The target is YbaK prolyl-tRNA synthetase associated domain-containing protein.

Target sequence: MNPYEQVKAELDKLDIKFDMVEHPAVYTSEEADKYVVGKAGMKVKSLFLTDNKKRNFYLVFMADDKRLDMKKFAERVNEKHIKFASEKILFDKLGLRPGFVSIFGLLNNSARDVKVYFEKSIIGELPLTFHPNDNTKTLFVKMSDLKKFLNDLGYEYNVIEM

Starting minibinder sequence: MRSRFEMYKDYSEEEIDQLIKDRIENWFDDGLPESIEAMRKFLEDMMDYVMEPGKLTSDGKRRLRRKLERHLRELERR

A model of the two together, with the target as the first chain:
């Protein structure tokens, strides 16, 4: 079963409705945004972070036009330094390659050791955008439904203001 | 857009330097390729990344090159 079909099956099991746009493969959120111009949605980028000792792993969602302040995030989570996780760690934890980072990678996190963060400005009435572990597709999913998805997998999430 | 650093255009020089240092550390922590052929391919791909304008200082490029050449020499001894 390909990555999109796995995501769709999980969302269907939870009765989560979603819109989907199909497009050529994209490797940045900026590239993806071009194919969804004019469609109502909060355009999200997904960042996978860790500390220097690789003890904690953070999946952070924020508006794709905002900048993540790594020092402020490190302070928020009581770490001296936060960095992007390596390609190997990304694959080991989420089963994803660079350019594919998504909330749906949590389906592959068997250790359940990824901490989930939503930056406050993306939370609202508009559905959020994510690849379904497949960079030729963009899903539009309401925040209330993403909460159902996370709860079903056994994840809690945090809200941060940046 | 193909530039990985365009999204960081509003970052200070210190922030960009730290991002590059973190990426170099990740490359070494993940383990460098274990064959000469794979190492050469890795170097080719990395040079495209590090040669983008404003990504590394001249000293940073020299340090990166020395570390990678050292690893290649170690593989050649095997």
């Amino acid at each position: 079963m390909n990555p999109y079909e796995q995501v769709k099956a999980e969302l269907d099991k939870l009765d989560i409705k979603f819109d989907m746009v199909e497009h050529p493969a994209v490797y940045t959120s900026e590239e993806a945004d071009k194919y969804v111009v004019g469609k109502a949605g909060m355009k999200v980028k997904s960042l996978f972070l860790t500390d220097n000792k690789k003890r904690n792993f953070y999946l952070v969602f924020m508006a794709d036009d905002k900048r993540l302040d790594m020092k402020k995030f490190a302070e928020r989570v009581n770490e001296k330094h936060i960095k992007f996780a390596s390609e190997k760690i990304l694959f080991d934890k989420l089963g994803l390659r660079p350019g594919f980072v998504s909330i749906f990678g949590l389906l592959n996190n068997s250790a359940r050791d990824v901490k989930v963060y939503f930056e406050k400005s993306i939370i609202g009435e508009l559905p959020l955008t994510f690849h379904p572990n497949d960079n030729t597709k963009t899903l539009f999913v309401k925040m209330s439904d993403l909460k159902k998805f996370l709860n079903d997998l056994g994840y809690e999430y945090n809200v941060i203001e940046m | 857009m193909r530039s990985r650093f365009e999204m960081y255009k509003d970052y200070s020089e210190e922030e960009i330097d730290q991002l590059i240092k973190d990426r170099i550390e990740n490359w070494f922590d993940d383990g460098l390729p274990e064959s000469i052929e794979a190492m050469r391919k890795f170097l080719e791909d990395m040079m495209d990344y590090v040669m983008e304008p404003g990504k590394l200082t001249s000293d940073g490029k020299r340090r990166l090159r020395r570390k990678l050449e050292r690893h290649l020499r170690e593989l050649e001894r095997r």

All structures and binding effects described here are computed, not measured.

## Candidate 1: N26D

The binder's N26, in helix 2, hydrogen-bonds to target K83 and the backbone of F84, and rests against S86. Does N26D raise, lower or preserve binding?

Prediction: It lowers binding. The variant has no reliable bound position, so its contacts are unknown. Aspartate lacks the hydrogen-bond donor of asparagine's amide, which may matter in this setting. The starting sequence remains the working design.

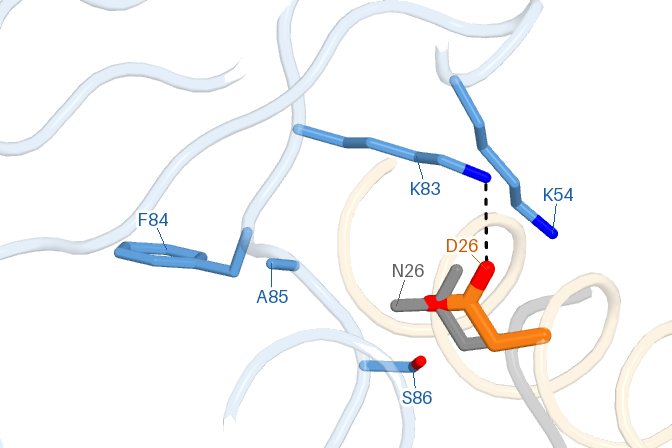
N26D with target K54, K83, F84 and S86, showing the old side chain in gray, the new one in orange and target residues in blue. In every panel, a dashed line is a polar contact in that particular model; the text follows the consensus of the predictions, so the two can differ.

## Candidate 2: Y11W

Y11 sits in a binder loop and lies against target R67. Is the Y11W variant worse at binding than the working design?

Prediction: Yes, it is worse. No dependable complex emerges. Tryptophan's larger double ring may not fit the space that tyrosine occupies, and Y11 stays.

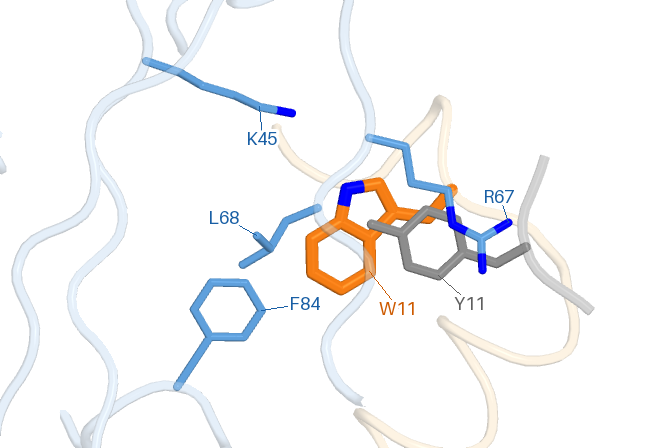
Y11W with target K45, R67, L68 and F84.

## Candidate 3: L19M

L19, in the binder's helix 2, touches target F84. Is L19M positive, negative or null for affinity?

Prediction: Positive, most likely. Methionine keeps the F84 contact while the binder shifts, bringing its M7 against F84 too. Binder D30 loses a hydrogen bond to the backbone of target K88. A flexible, unbranched side chain may let the binder settle more closely around the aromatic ring. L19M joins the working design.

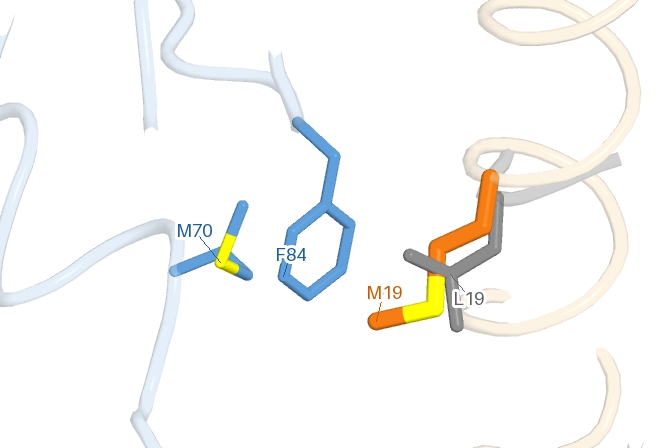
L19M with target M70 and F84.

## Candidate 4: F42N

F42, in the binder's helix 3, makes no lasting contact with the target. In which direction, if any, does F42N move binding?

Prediction: Upward, so binding improves. Asparagine makes no lasting contact either, but the binder repositions. Its E6 gains hydrogen bonds to the side chain and backbone of target S29, and exchanges one like-charged target neighbor, E30, for another, D64. The benefit is probably indirect, perhaps through altered packing of the binder's helices. F42N is carried forward.

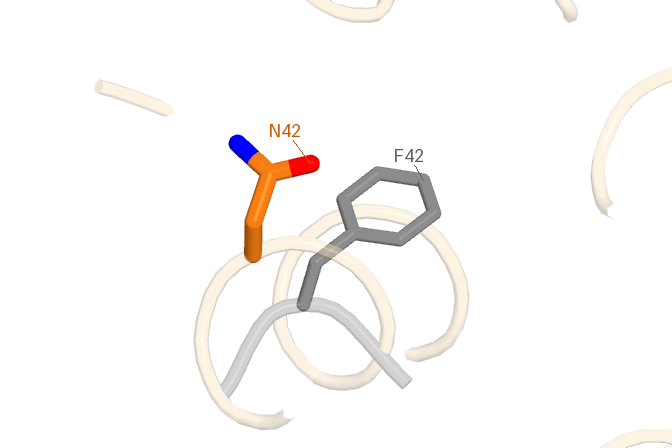
F42N, with no target residue near enough to draw.

## Candidate 5: N26D

With L19M and F42N in place, binder N26 still hydrogen-bonds to target K83 and the F84 backbone and touches S86. Does N26D improve binding here, or is it a liability?

Prediction: It is a liability. Aspartate forms salt bridges with target K54 and K83 and still touches S86. However, the F84 backbone bond disappears, the binder shifts, and its E6 loses its bonds to target S29. Those losses may outweigh the new charge pairing. The working design keeps N26.

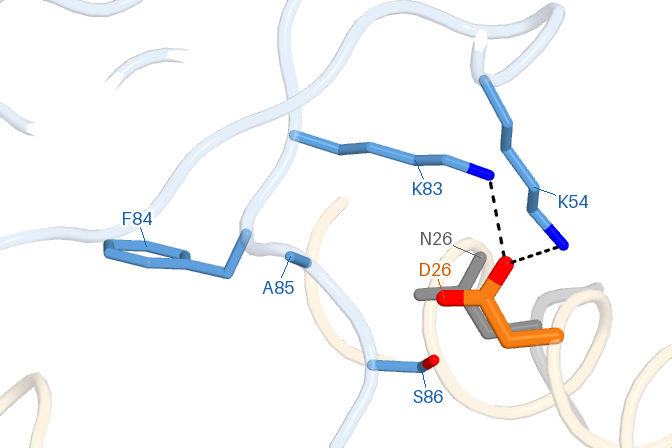
N26D with target K54, K83, F84 and S86.

## Candidate 6: E14D+N26D

In the binder's helix 2, E14 has no regular target partner, while N26 engages target K83, F84 and S86. Does E14D+N26D sacrifice binding strength?

Prediction: No, strength is about preserved. D26 again pairs with target K54 and K83, and this time binder E6 keeps its hydrogen bonds. Binder R23 loses its salt bridge to target E87, while binder E15 escapes the like charge of target D69. Gains and losses plausibly cancel, and neither substitution is adopted.

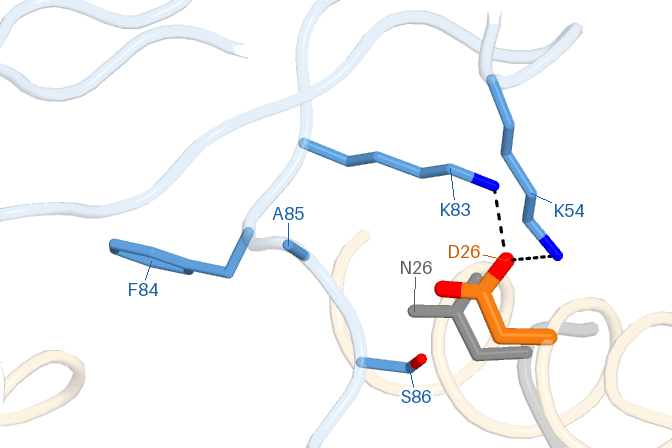
The N26D substitution of this pair, with target K54, K83, F84 and S86.

## Candidate 7: E14D

E14D alone shortens a binder side chain that has no persistent target contact, keeping its negative charge. Does it raise, lower or preserve binding?

Prediction: It preserves binding. D14 also stays off the target, which probably explains the tolerance. Binder Y11 loses its contact with target M70 at no evident cost. The working design is unchanged.

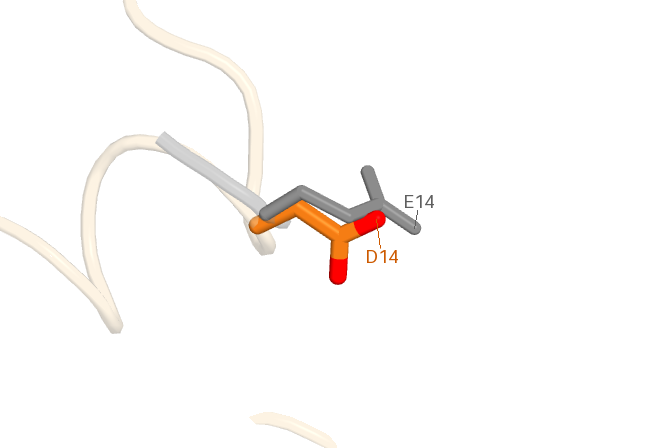
E14D, with no target residue close enough to show.

## Candidate 8: M7R

M7, in the binder's helix 1, nestles against target F84. Is the M7R variant worse at binding than the working design?

Prediction: Yes, it is far worse. Arginine finds no stable target contact, the binder moves, and its E6 loses the hydrogen bonds to target S29. A charged group is probably a poor replacement for methionine at this hydrophobic patch. M7 stays.

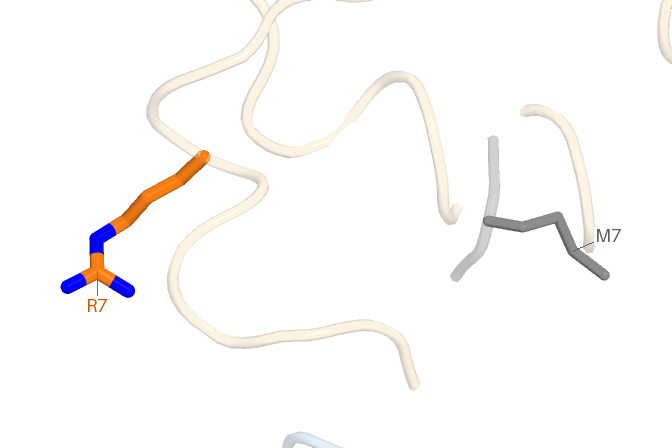
M7R, with no target residue within drawing range.

## Candidate 9: M39F

M39, in the binder's helix 3, does not consistently touch the target. Is M39F positive, negative or null for affinity?

Prediction: Negative, most likely, and by a wide margin. The variant cannot be placed reliably on the target, and interface contacts do not explain why. One possibility is that the rigid ring disturbs the binder's own fold. M39 is retained.

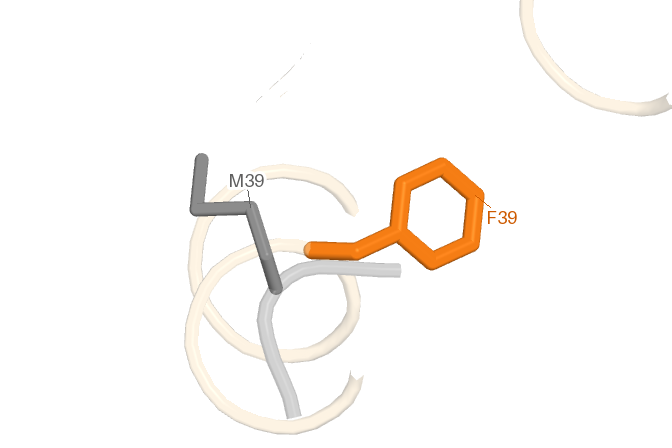
M39F, with no target residue near enough to draw.

## Candidate 10: D22N

D22, in the binder's helix 2, hydrogen-bonds to target H81 and lies against both H81 and K83. In which direction, if any, does D22N move binding?

Prediction: Downward, and steeply. No trustworthy bound arrangement is found. Asparagine is nearly the same size as aspartate but neutral, which suggests that negative charge matters beside this histidine and lysine. The substitution is dropped.

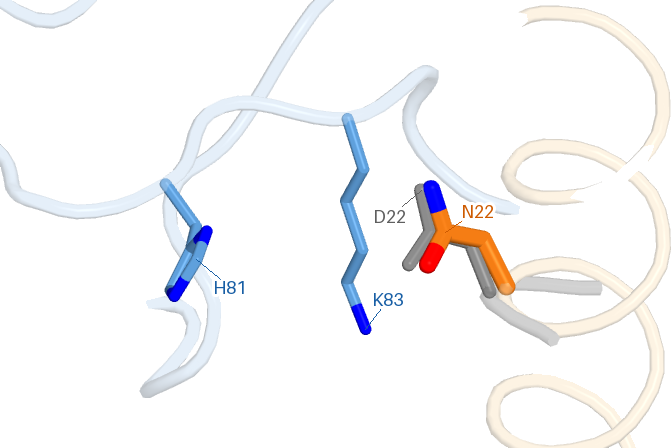
D22N with target H81 and K83.

## Candidate 11: R23Y

R23, also in the binder's helix 2, forms a salt bridge with target E87. Does R23Y improve binding, or is it a liability?

Prediction: It is a severe liability. The binder's placement becomes uncertain. Tyrosine cannot form the salt bridge, but candidate 6 loses that bridge without an overall penalty, so a poorly fitting ring may be part of the problem. R23 stays.

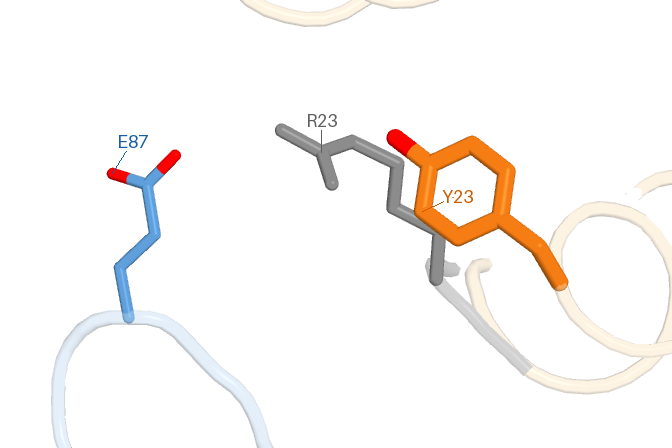
R23Y with target E87.

## Candidate 12: D22Y

Binder D22 sits against target H81 and K83, with a hydrogen bond to the histidine. Does D22Y sacrifice binding strength?

Prediction: Yes, a great deal of strength is sacrificed. There is no dependable complex to inspect. Both a small and a bulky neutral replacement fare badly, which supports the inference that this site favors a carboxylate. The working design keeps D22.

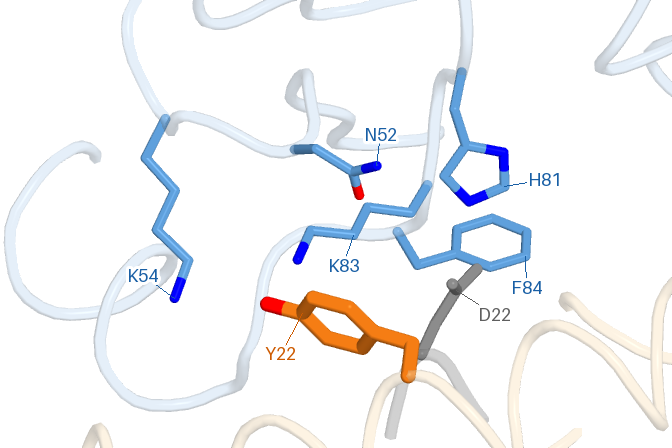
D22Y with target N52, K54, H81, K83 and F84.

## Candidate 13: N26D+P53H

Binder N26 hydrogen-bonds to target K83 and the F84 backbone and touches S86, while binder P53, in helix 3, has no sustained target contact. Does N26D+P53H raise, lower or preserve binding?

Prediction: It raises binding. D26 forms salt bridges with target K54 and K83 and touches S86, while H53 stays off the target. Binder E6 and E15 are no longer near the like charges of target D64 and D69, respectively, though binder R23 loses its bridge to target E87.

Replacing proline may relax helix 3 and let the new charge pairing pay off. P53H is not tested alone, however, so the gain belongs to the pair. Both enter the working design.

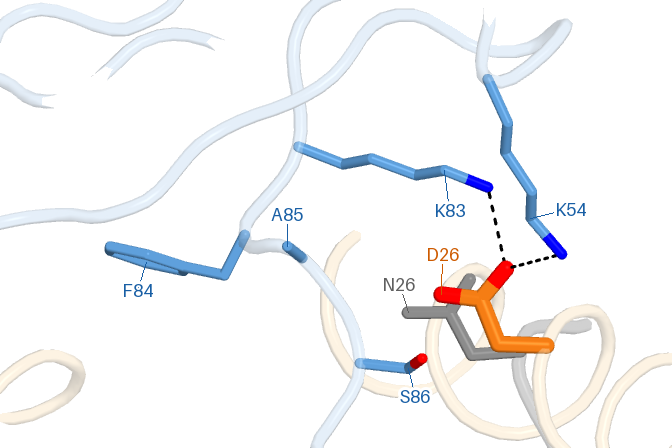
The N26D substitution of this pair, with target K54, K83, F84 and S86.

## Candidate 14: D30E

D30, in the binder's helix 2, hydrogen-bonds to target S86 and leans on K88. Is the D30E variant worse at binding than the working design?

Prediction: No, it is roughly equivalent. The longer glutamate keeps both contacts and adds a salt bridge to target K54. That lysine already pairs with binder D26 and D29, so another acid may add little. D30 remains.

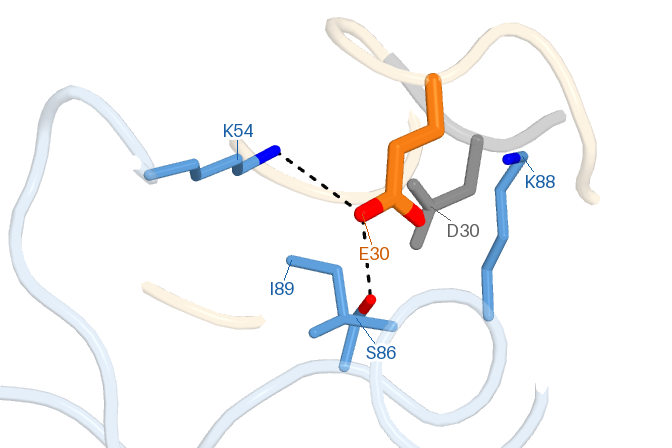
D30E with target K54, S86, K88 and I89.

## Candidate 15: D26Y

Binder D26 forms salt bridges with target K54 and K83 and touches S86. Is D26Y positive, negative or null for affinity?

Prediction: Negative, most likely. Tyrosine spreads across target K54, K83, A85, S86 and I89 and hydrogen-bonds to the backbones of F84 and S86. This broader contact apparently fails to repay the loss of charge pairing with the lysines. D26 is kept.

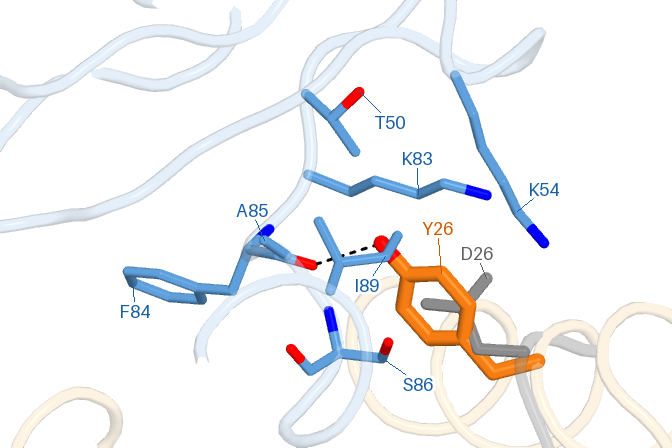
D26Y with target K54, K83, F84, A85, S86 and I89.

## Candidate 16: L32R

L32, in a binder loop, only grazes target K88. In which direction, if any, does L32R move binding?

Prediction: Upward, so binding improves. Arginine has no consistent target partner, so direct contacts do not account for the gain. A charged side chain may suit this loop better than leucine if the position faces water. L32R joins the working design.

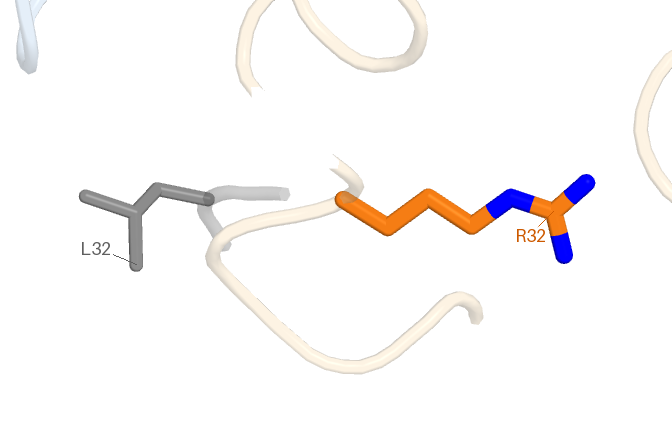
L32R, with no target residue close enough to show.

## Candidate 17: D26T

In the working design, binder D26 holds its salt bridges to target K54 and K83. Does D26T improve binding, or is it a liability?

Prediction: It is a liability. Threonine offers only a hydrogen bond to K83. Nearby, binder D30 takes over from D29 in pairing with target K54 and gives up its contacts with target S86 and K88. Removing the charge seems to unsettle the surrounding polar network. D26 stays.

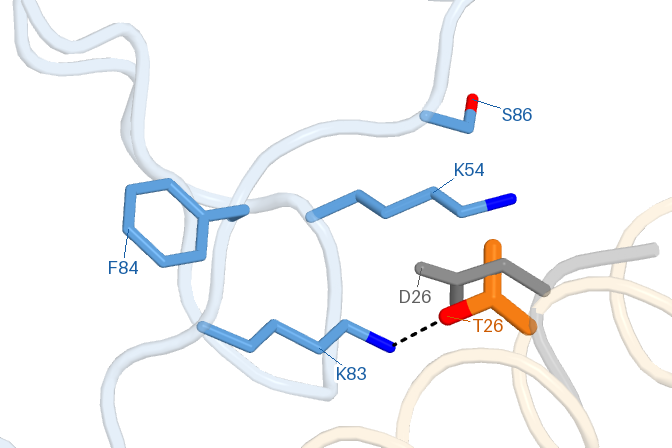
D26T with target K54, K83, F84 and S86.

## Which design comes out best?

Candidate 16, carrying L19M+N26D+L32R+F42N+P53H, is predicted to bind far better than the starting design, and its interface is modelled with confidence.

Final sequence: MRSRFEMYKDYSEEEIDQMIKDRIEDWFDDGRPESIEAMRKNLEDMMDYVMEHGKLTSDGKRRLRRKLERHLRELERR

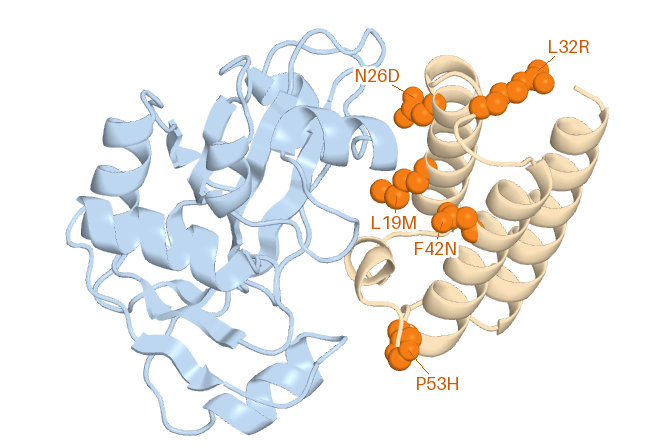
The final complex, with the target in pale blue, the binder in pale orange and side chains that differ from the start as orange spheres.

## What does this target want from a binder?

The predictions favor a hydrophobic cluster around target F84, built from flexible methionines at binder positions 7 and 19 and the rings of Y8 and Y11. Binder Y11 also touches target R67 and M70 and hydrogen-bonds to the L68 backbone. Around this cluster, binder E15 pairs with target R67, and binder E6 hydrogen-bonds to target S29.

They also favor an acidic face on the binder's helix 2: D22 for target H81 and K83, D26 for target K54 and K83, D29 for target K54, and aspartate or glutamate at position 30 for target S86 and K88. Position 26 depends on context. Aspartate outperforms asparagine only alongside P53H, and in that setting it also beats tyrosine and threonine.

The largest predicted losses come from putting arginine at binder position 7, neutralizing D22, or introducing an aromatic ring at 23 or 39. Tryptophan at 11 is also best avoided. Positions without direct target contact deserve attention too, since the predictions favor polar N42 and R32 in the binder over the hydrophobic residues they replace.